Mutations in a helical minibinder against a YdhG-like domain

The site on the YdhG-like domain-containing protein from Hyphomonas poses a mixed chemical problem. A binder has to cover a large tryptophan side chain while also satisfying the lysines, arginines, glutamate and polar loops that share the surface. All structures and binding outcomes here come from computational prediction, and none has been measured.

Target sequence: MARTASLPSMMPAVAEAFAAYPAHARARLLEIRQLILESAATLPETGRLTETLKWGEPAYLPEAARTGTTIRIAWSGKHPASVSLFVNCQTTLVEDWRAQYDDTLTFIGNREIRLPLGAPLPAAPLRHCIAMALTYHKRKSVS

Starting design, a 63-residue minibinder: SLIEDYRDIFDHHGPTASFDKVVAYMEDDIDDLNPDLTAEQKAEILEEEKKELREYMAELAAQ

In silico complex, binder last:
Amino acid sequence: MARTASLPSMMPAVAEAFAAYPAHARARLLEIRQLILESAATLPETGRLTETLKWGEPAYLPEAARTGTTIRIAWSGKHPASVSLFVNCQTTLVEDWRAQYDDTLTFIGNREIRLPLGAPLPAAPLRHCIAMALTYHKRKSVS
Amino acid sequence: SLIEDYRDIFDHHGPTASFDKVVAYMEDDIDDLNPDLTAEQKAEILEEEKKELREYMAELAAQ
Repeated sequence: MARTASLPSMMPAVAEAFAAYPAHARARLLEIRQLILESAATLPETGRLTETLKWGEPAYLPEAARTGTTIRIAWSGKHPASVSLFVNCQTTLVEDWRAQYDDTLTFIGNREIRLPLGAPLPAAPLRHCIAMALTYHKRKSVS
Repeated sequence: SLIEDYRDIFDHHGPTASFDKVVAYMEDDIDDLNPDLTAEQKAEILEEEKKELREYMAELAAQ
């Protein structure tokens, strides 16, 4: 109980997914997880997130309808020197992110921020990208 | 379509999901992307995505 006070309880399957990543990738993904949870906590219209697995990857779904869209995070042996944050390729998020952060973050295709393990997270740009995902539908409905 | 996203996912993870499991993920994605559509409208989207998924899995099986 007390040792999980700073983080929500983690579903066992999600904990297993994190445990299966190499230690250095796992540590970085847990940093990103904290940014996601902190961002949701500061966005009153977003509310709480559901933490689950999608595609075997930790996924963060807004519980409140019509607020945001799902974020997934992962590491893959195909790109061992980085971790990734994913959104659905049918959103406009990567297009919007690239317009503002092309010189700070690396975007792959229409669904991915690729984050090198050899450098500290660029926390402020990443936090803003996360906030944009967590308010995605809310921002669209404002016109 | 969603199948473009799933091609990338299979490249990263390998073909580990059954048809039914991918369909469940598609249902979740359709809900996530389309909060203002009716259940009938979402079911129509799902049937089109399932058609593309069947074609893709047949393509993988032929490799």

In the starting complex, binder residues Y6, I9 and F10 of helix 1 and V22 and Y25 of helix 2 gather around target W55. Binder aspartates pair with target K54, R66 and R111. Each mutant is made from the best design so far and compared with it.

The first mutation, D11→E, lengthens an acid in helix 1 whose backbone hydrogen-bonds to target K78. Assuming the binder acquires it, the complex is predicted to be about as stable as before, and D11 stays. Glutamate makes the same bond, probably because a backbone contact depends little on side-chain length.

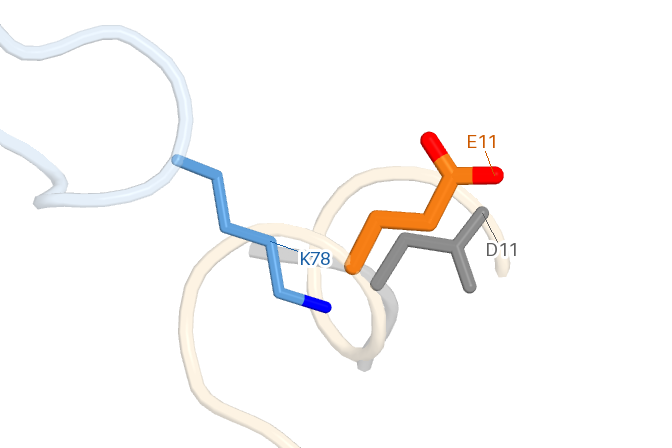
D11→E beside target K78, with the old side chain in gray, the new one in orange and the target residue in blue. Here and below, any dashes link polar atoms that lie close in one sampled model; the text counts only contacts that most of the models share.

L33→T puts a small, polar residue in helix 2, where leucine rests against target N88 and Q90. From what the model says, this likely diminishes binding. The mutant has no reliable pose, so the reason is uncertain, though threonine may be too short to replace the leucine's packing.

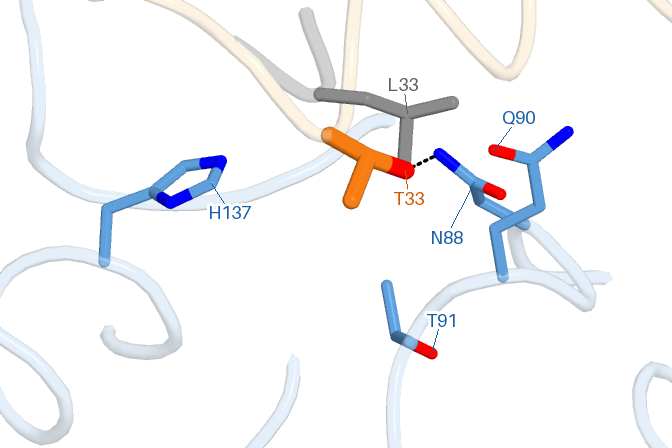
L33→T with target N88, Q90, T91 and H137.

L33→M offers the same target residues, N88 and Q90, a longer and more flexible nonpolar side chain. Introduced into the binder, it gives a predicted affinity that is compromised. This complex cannot be placed with confidence either, but the result suggests that hydrophobicity alone is not enough.

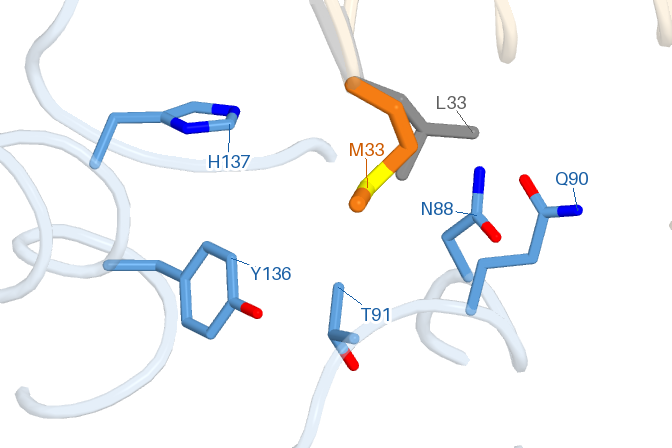
L33→M with target N88, Q90, T91, Y136 and H137.

D8→K reverses the charge of a helix 1 residue that forms a salt bridge with target R111. With this mutation, the complex is expected to be less stable. No dependable contacts emerge, although repulsion between lysine and arginine is a plausible cause.

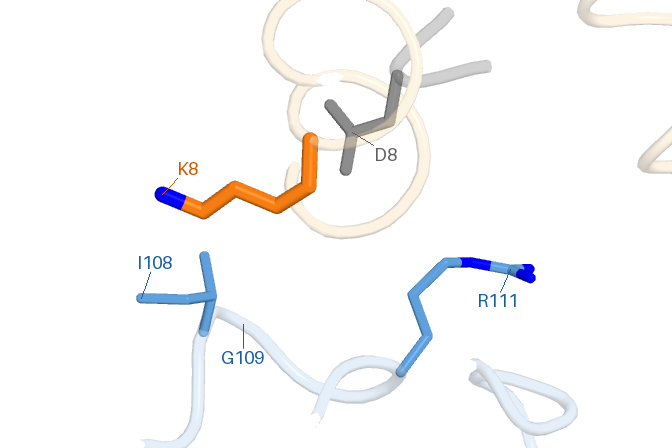
D8→K with target I108, G109 and R111.

D5→E extends another helix 1 acid, which touches target C89 and pairs with target R111. According to the model, this likely enhances binding, and E5 is carried forward. The glutamate pairs with target R72 instead, lies against target N88 and C89, and hydrogen-bonds to the C89 backbone. Its extra methylene probably supplies the reach for these contacts, which appear to outweigh the loss of packing between binder H12 and target S76.

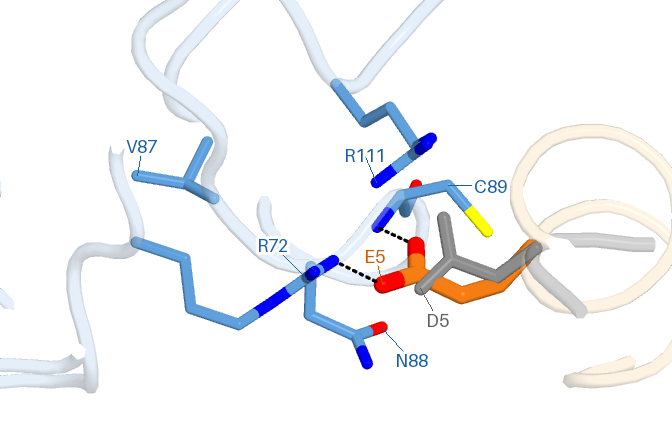
D5→E with target R72, N88, C89 and R111.

P15→K replaces a proline in the loop after helix 1 that has no steady contact with the target. The computed affinity is improved, and K15 joins E5 in the best design so far. The lysine lies along target W55 and E57 and hydrogen-bonds to the W55 backbone, while binder H13 moves from target E57 to F86. The gain may come from these contacts or from freeing the loop of proline's constraint.

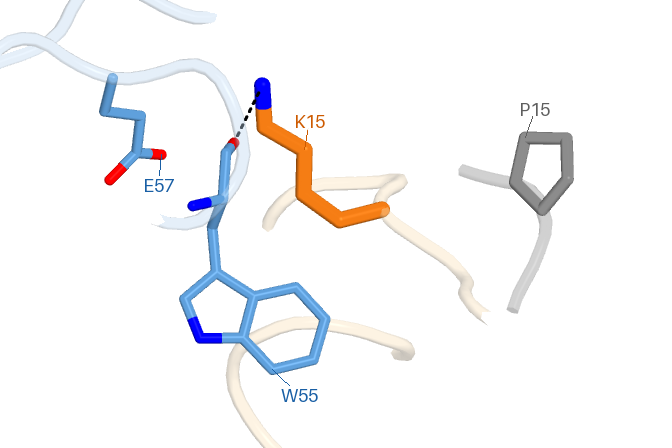
P15→K with target W55 and E57, the old binder laid onto the new pose.

D29→L removes a charge from helix 2. This aspartate pairs with target K54 in the starting design, but now only grazes target N88. Assuming the binder acquires the leucine, the modelled complex is far less stable. L29 makes a backbone hydrogen bond to N88, but binder E5 loses target R72 and N88, and binder Y6 leaves target W55. The cost probably lies in this disturbance of helix 1, despite new contacts from binder S1 and E4.

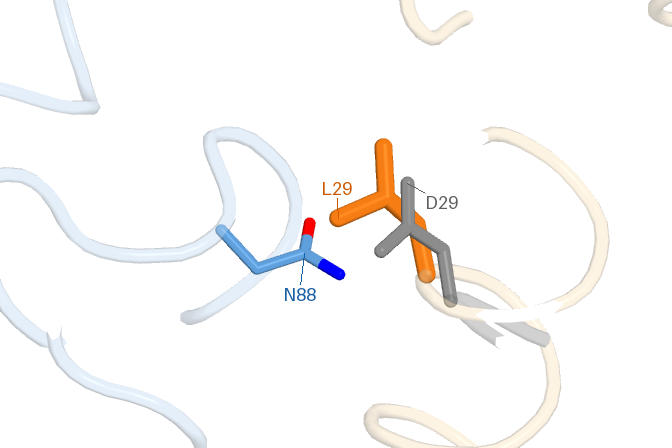
D29→L with target N88.

L33→Y substitutes an aromatic ring for the leucine that meets target N88 and Q90. The model indicates that this likely diminishes binding greatly. It yields no trustworthy pose, so crowding by the ring is only a possible explanation.

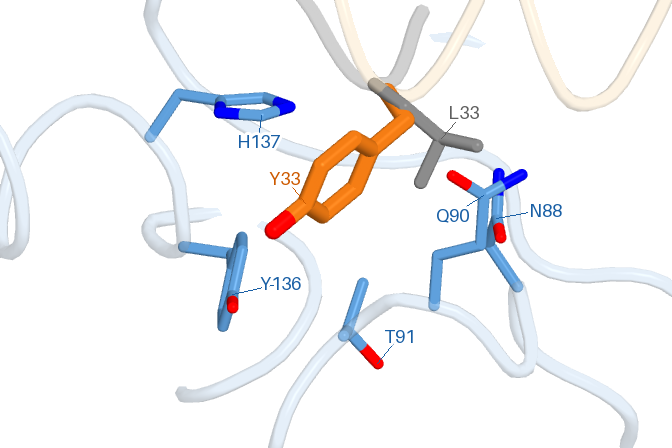
L33→Y with target N88, Q90, T91, Y136 and H137.

T16→L makes a loop residue nonpolar where the threonine has no lasting target contact. Introduced into the binder, it lowers the predicted affinity. L16 reaches target W55 and binder H13 returns from target F86 to E57, but binder K15 loses its bond to the W55 backbone and its contact with E57. The added packing seems not to repay the rearrangement of the loop.

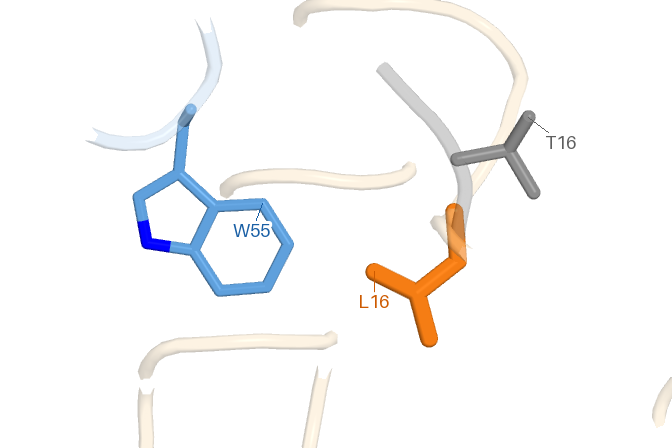
T16→L with target W55.

H13→Q changes the helix 1 histidine that leans on target F86. With glutamine there, the complex is predicted to be more stable, and Q13 is kept alongside E5 and K15. It hydrogen-bonds to target E57 and the W55 backbone as binder K15 gives up its corresponding contacts. Binder H12 settles against target S76 and F86, and binder D8 trades its salt bridge with target R111 for a backbone hydrogen bond. The flexible amide probably suits the two polar partners better than a histidine ring does.

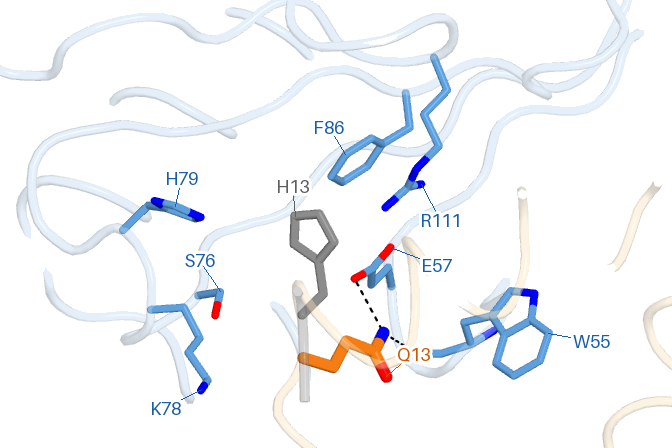
H13→Q with target W55, E57, S76, F86 and R111.

D8→R places a long cation where the aspartate now touches target R111 and bonds to it through the backbone. From what the model says, binding is likely much weaker. R8 pairs with target E57 and contacts target F86, but it also sits close to target R72 and R111. Repulsion from those arginines probably outweighs the new salt bridge.

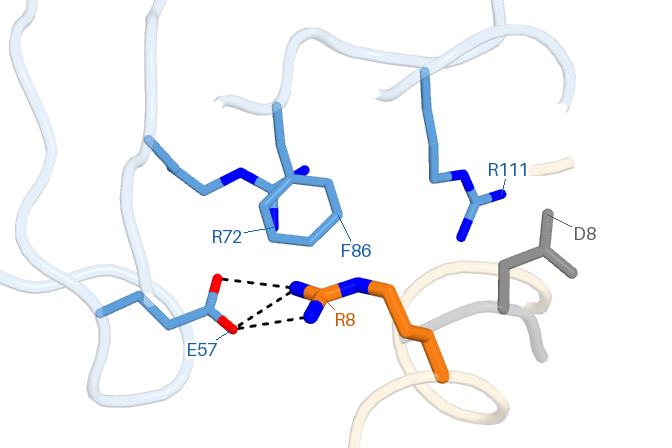
D8→R with target E57, R72, F86 and R111.

D8→Q puts a neutral amide at the same position beside target R111. The computed affinity is compromised. Q8 only brushes target G109, and binder E5 loses its hold on target R72, N88 and the C89 backbone. Since glutamine brings no repelling charge, the short acid itself appears to help seat helix 1.

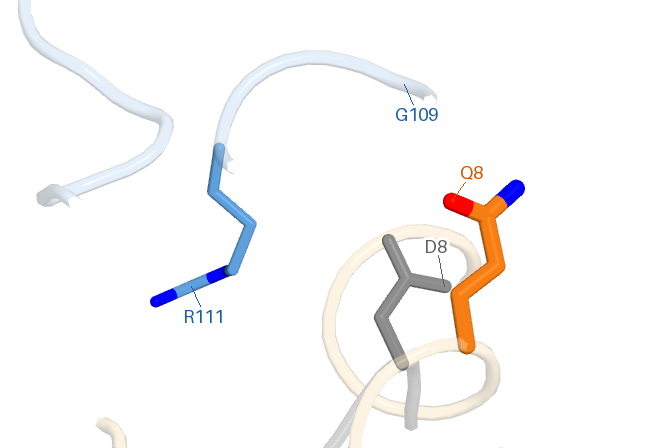
D8→Q with target G109 and R111.

L33→H exchanges the leucine on target N88 and Q90 for a polar ring. Should the binder acquire it, the complex is expected to be far less stable. H33 meets target Q90 and T91 and leaves N88, while binder Y6 loses target W55 and binder Y25 loses target K54 and the W55 backbone. A poor local fit may thus spread to the tryptophan cluster.

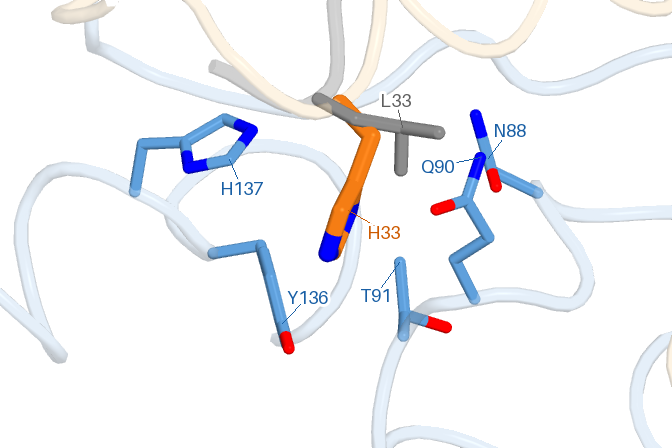
L33→H with target N88, Q90, T91, Y136 and H137.

L33→M recurs, now in the design carrying E5, Q13 and K15, where leucine still contacts target N88 and Q90. By the model's account, it likely diminishes binding sharply. Methionine keeps both partners and adds target T91, so the contacts do not explain the loss.

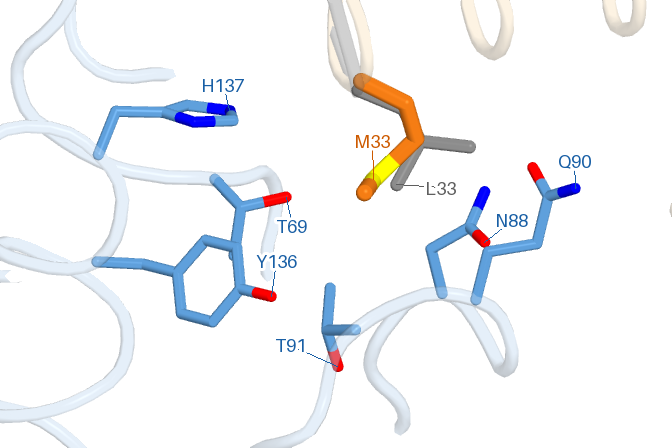
L33→M with target T69, N88, Q90, T91, Y136 and H137.

L33→F presents a nonpolar ring to target N88 and Q90 in place of leucine. The predicted affinity is severely compromised. F33 lies against target Q90 and T91, the binder shifts, and its E5 parts from target R72, N88 and the C89 backbone. The ring is probably too bulky for the earlier pose.

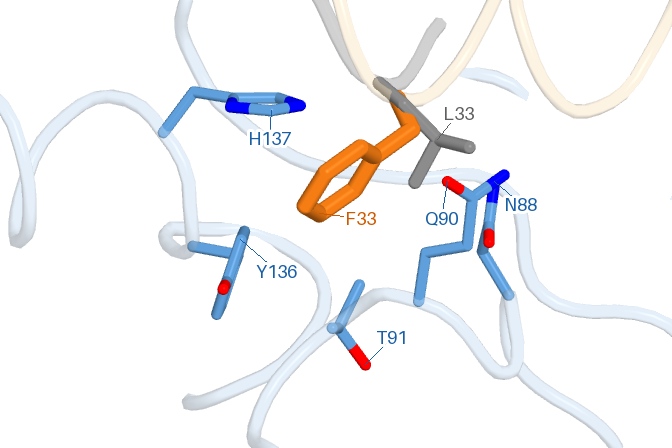
L33→F with target N88, Q90, T91, Y136 and H137.

D8→Y replaces the aspartate against target R111 with a large aromatic residue. Assuming the binder acquires it, the modelled complex is much less stable. Y8 still touches R111 but lacks the backbone hydrogen bond, and binder H12 is drawn away from target S76 and F86. These losses and the missing negative charge probably outweigh the return of binder K15 to target W55.

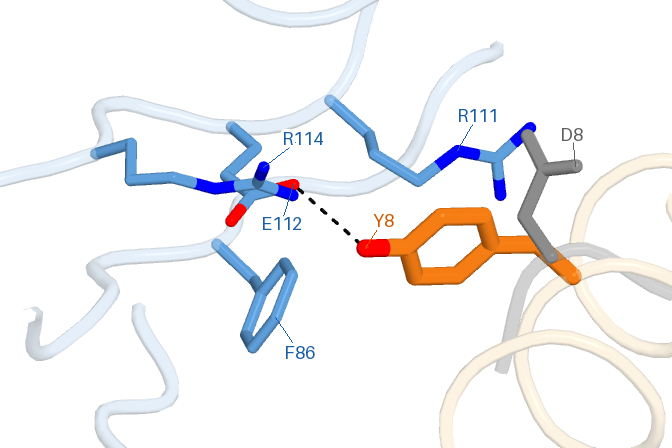
D8→Y with target F86, R111, E112 and R114.

The best design overall carries D5→E + H13→Q + P15→K. It is predicted to bind far better than the starting design, and its interface is modelled with confidence.

Final sequence: SLIEEYRDIFDHQGKTASFDKVVAYMEDDIDDLNPDLTAEQKAEILEEEKKELREYMAELAAQ

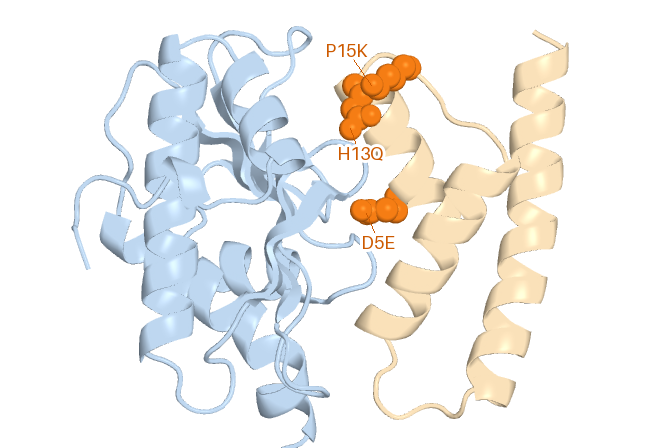
The final complex, with the target in pale blue, the binder in pale orange and the side chains that differ from the start as orange spheres.

The predictions favor a binder that surrounds target W55 with aromatic and aliphatic side chains, here Y6, I9, F10, V22 and Y25. Acids serve the surrounding surface, with binder D28 at target K54, binder D32 at target T69 and T70, and binder D36 at target R66. None of these binder positions is mutated, so their roles rest on modelled contacts alone.

Among the mutated binder positions, the predictions favor glutamate at 5 to reach target R72 and C89, and glutamine at 13 to link target E57 with the W55 backbone. Lysine is preferred to proline at 15, although its contacts do not persist in the final complex, and either acid serves at 11. Position 8 favors aspartate beside target R111 over cationic, amide or aromatic side chains. Position 33 favors leucine against target N88 and Q90 over threonine, methionine and every ring tried. The predictions also advise against leucine at 16 or 29, where new contacts come at the expense of established ones.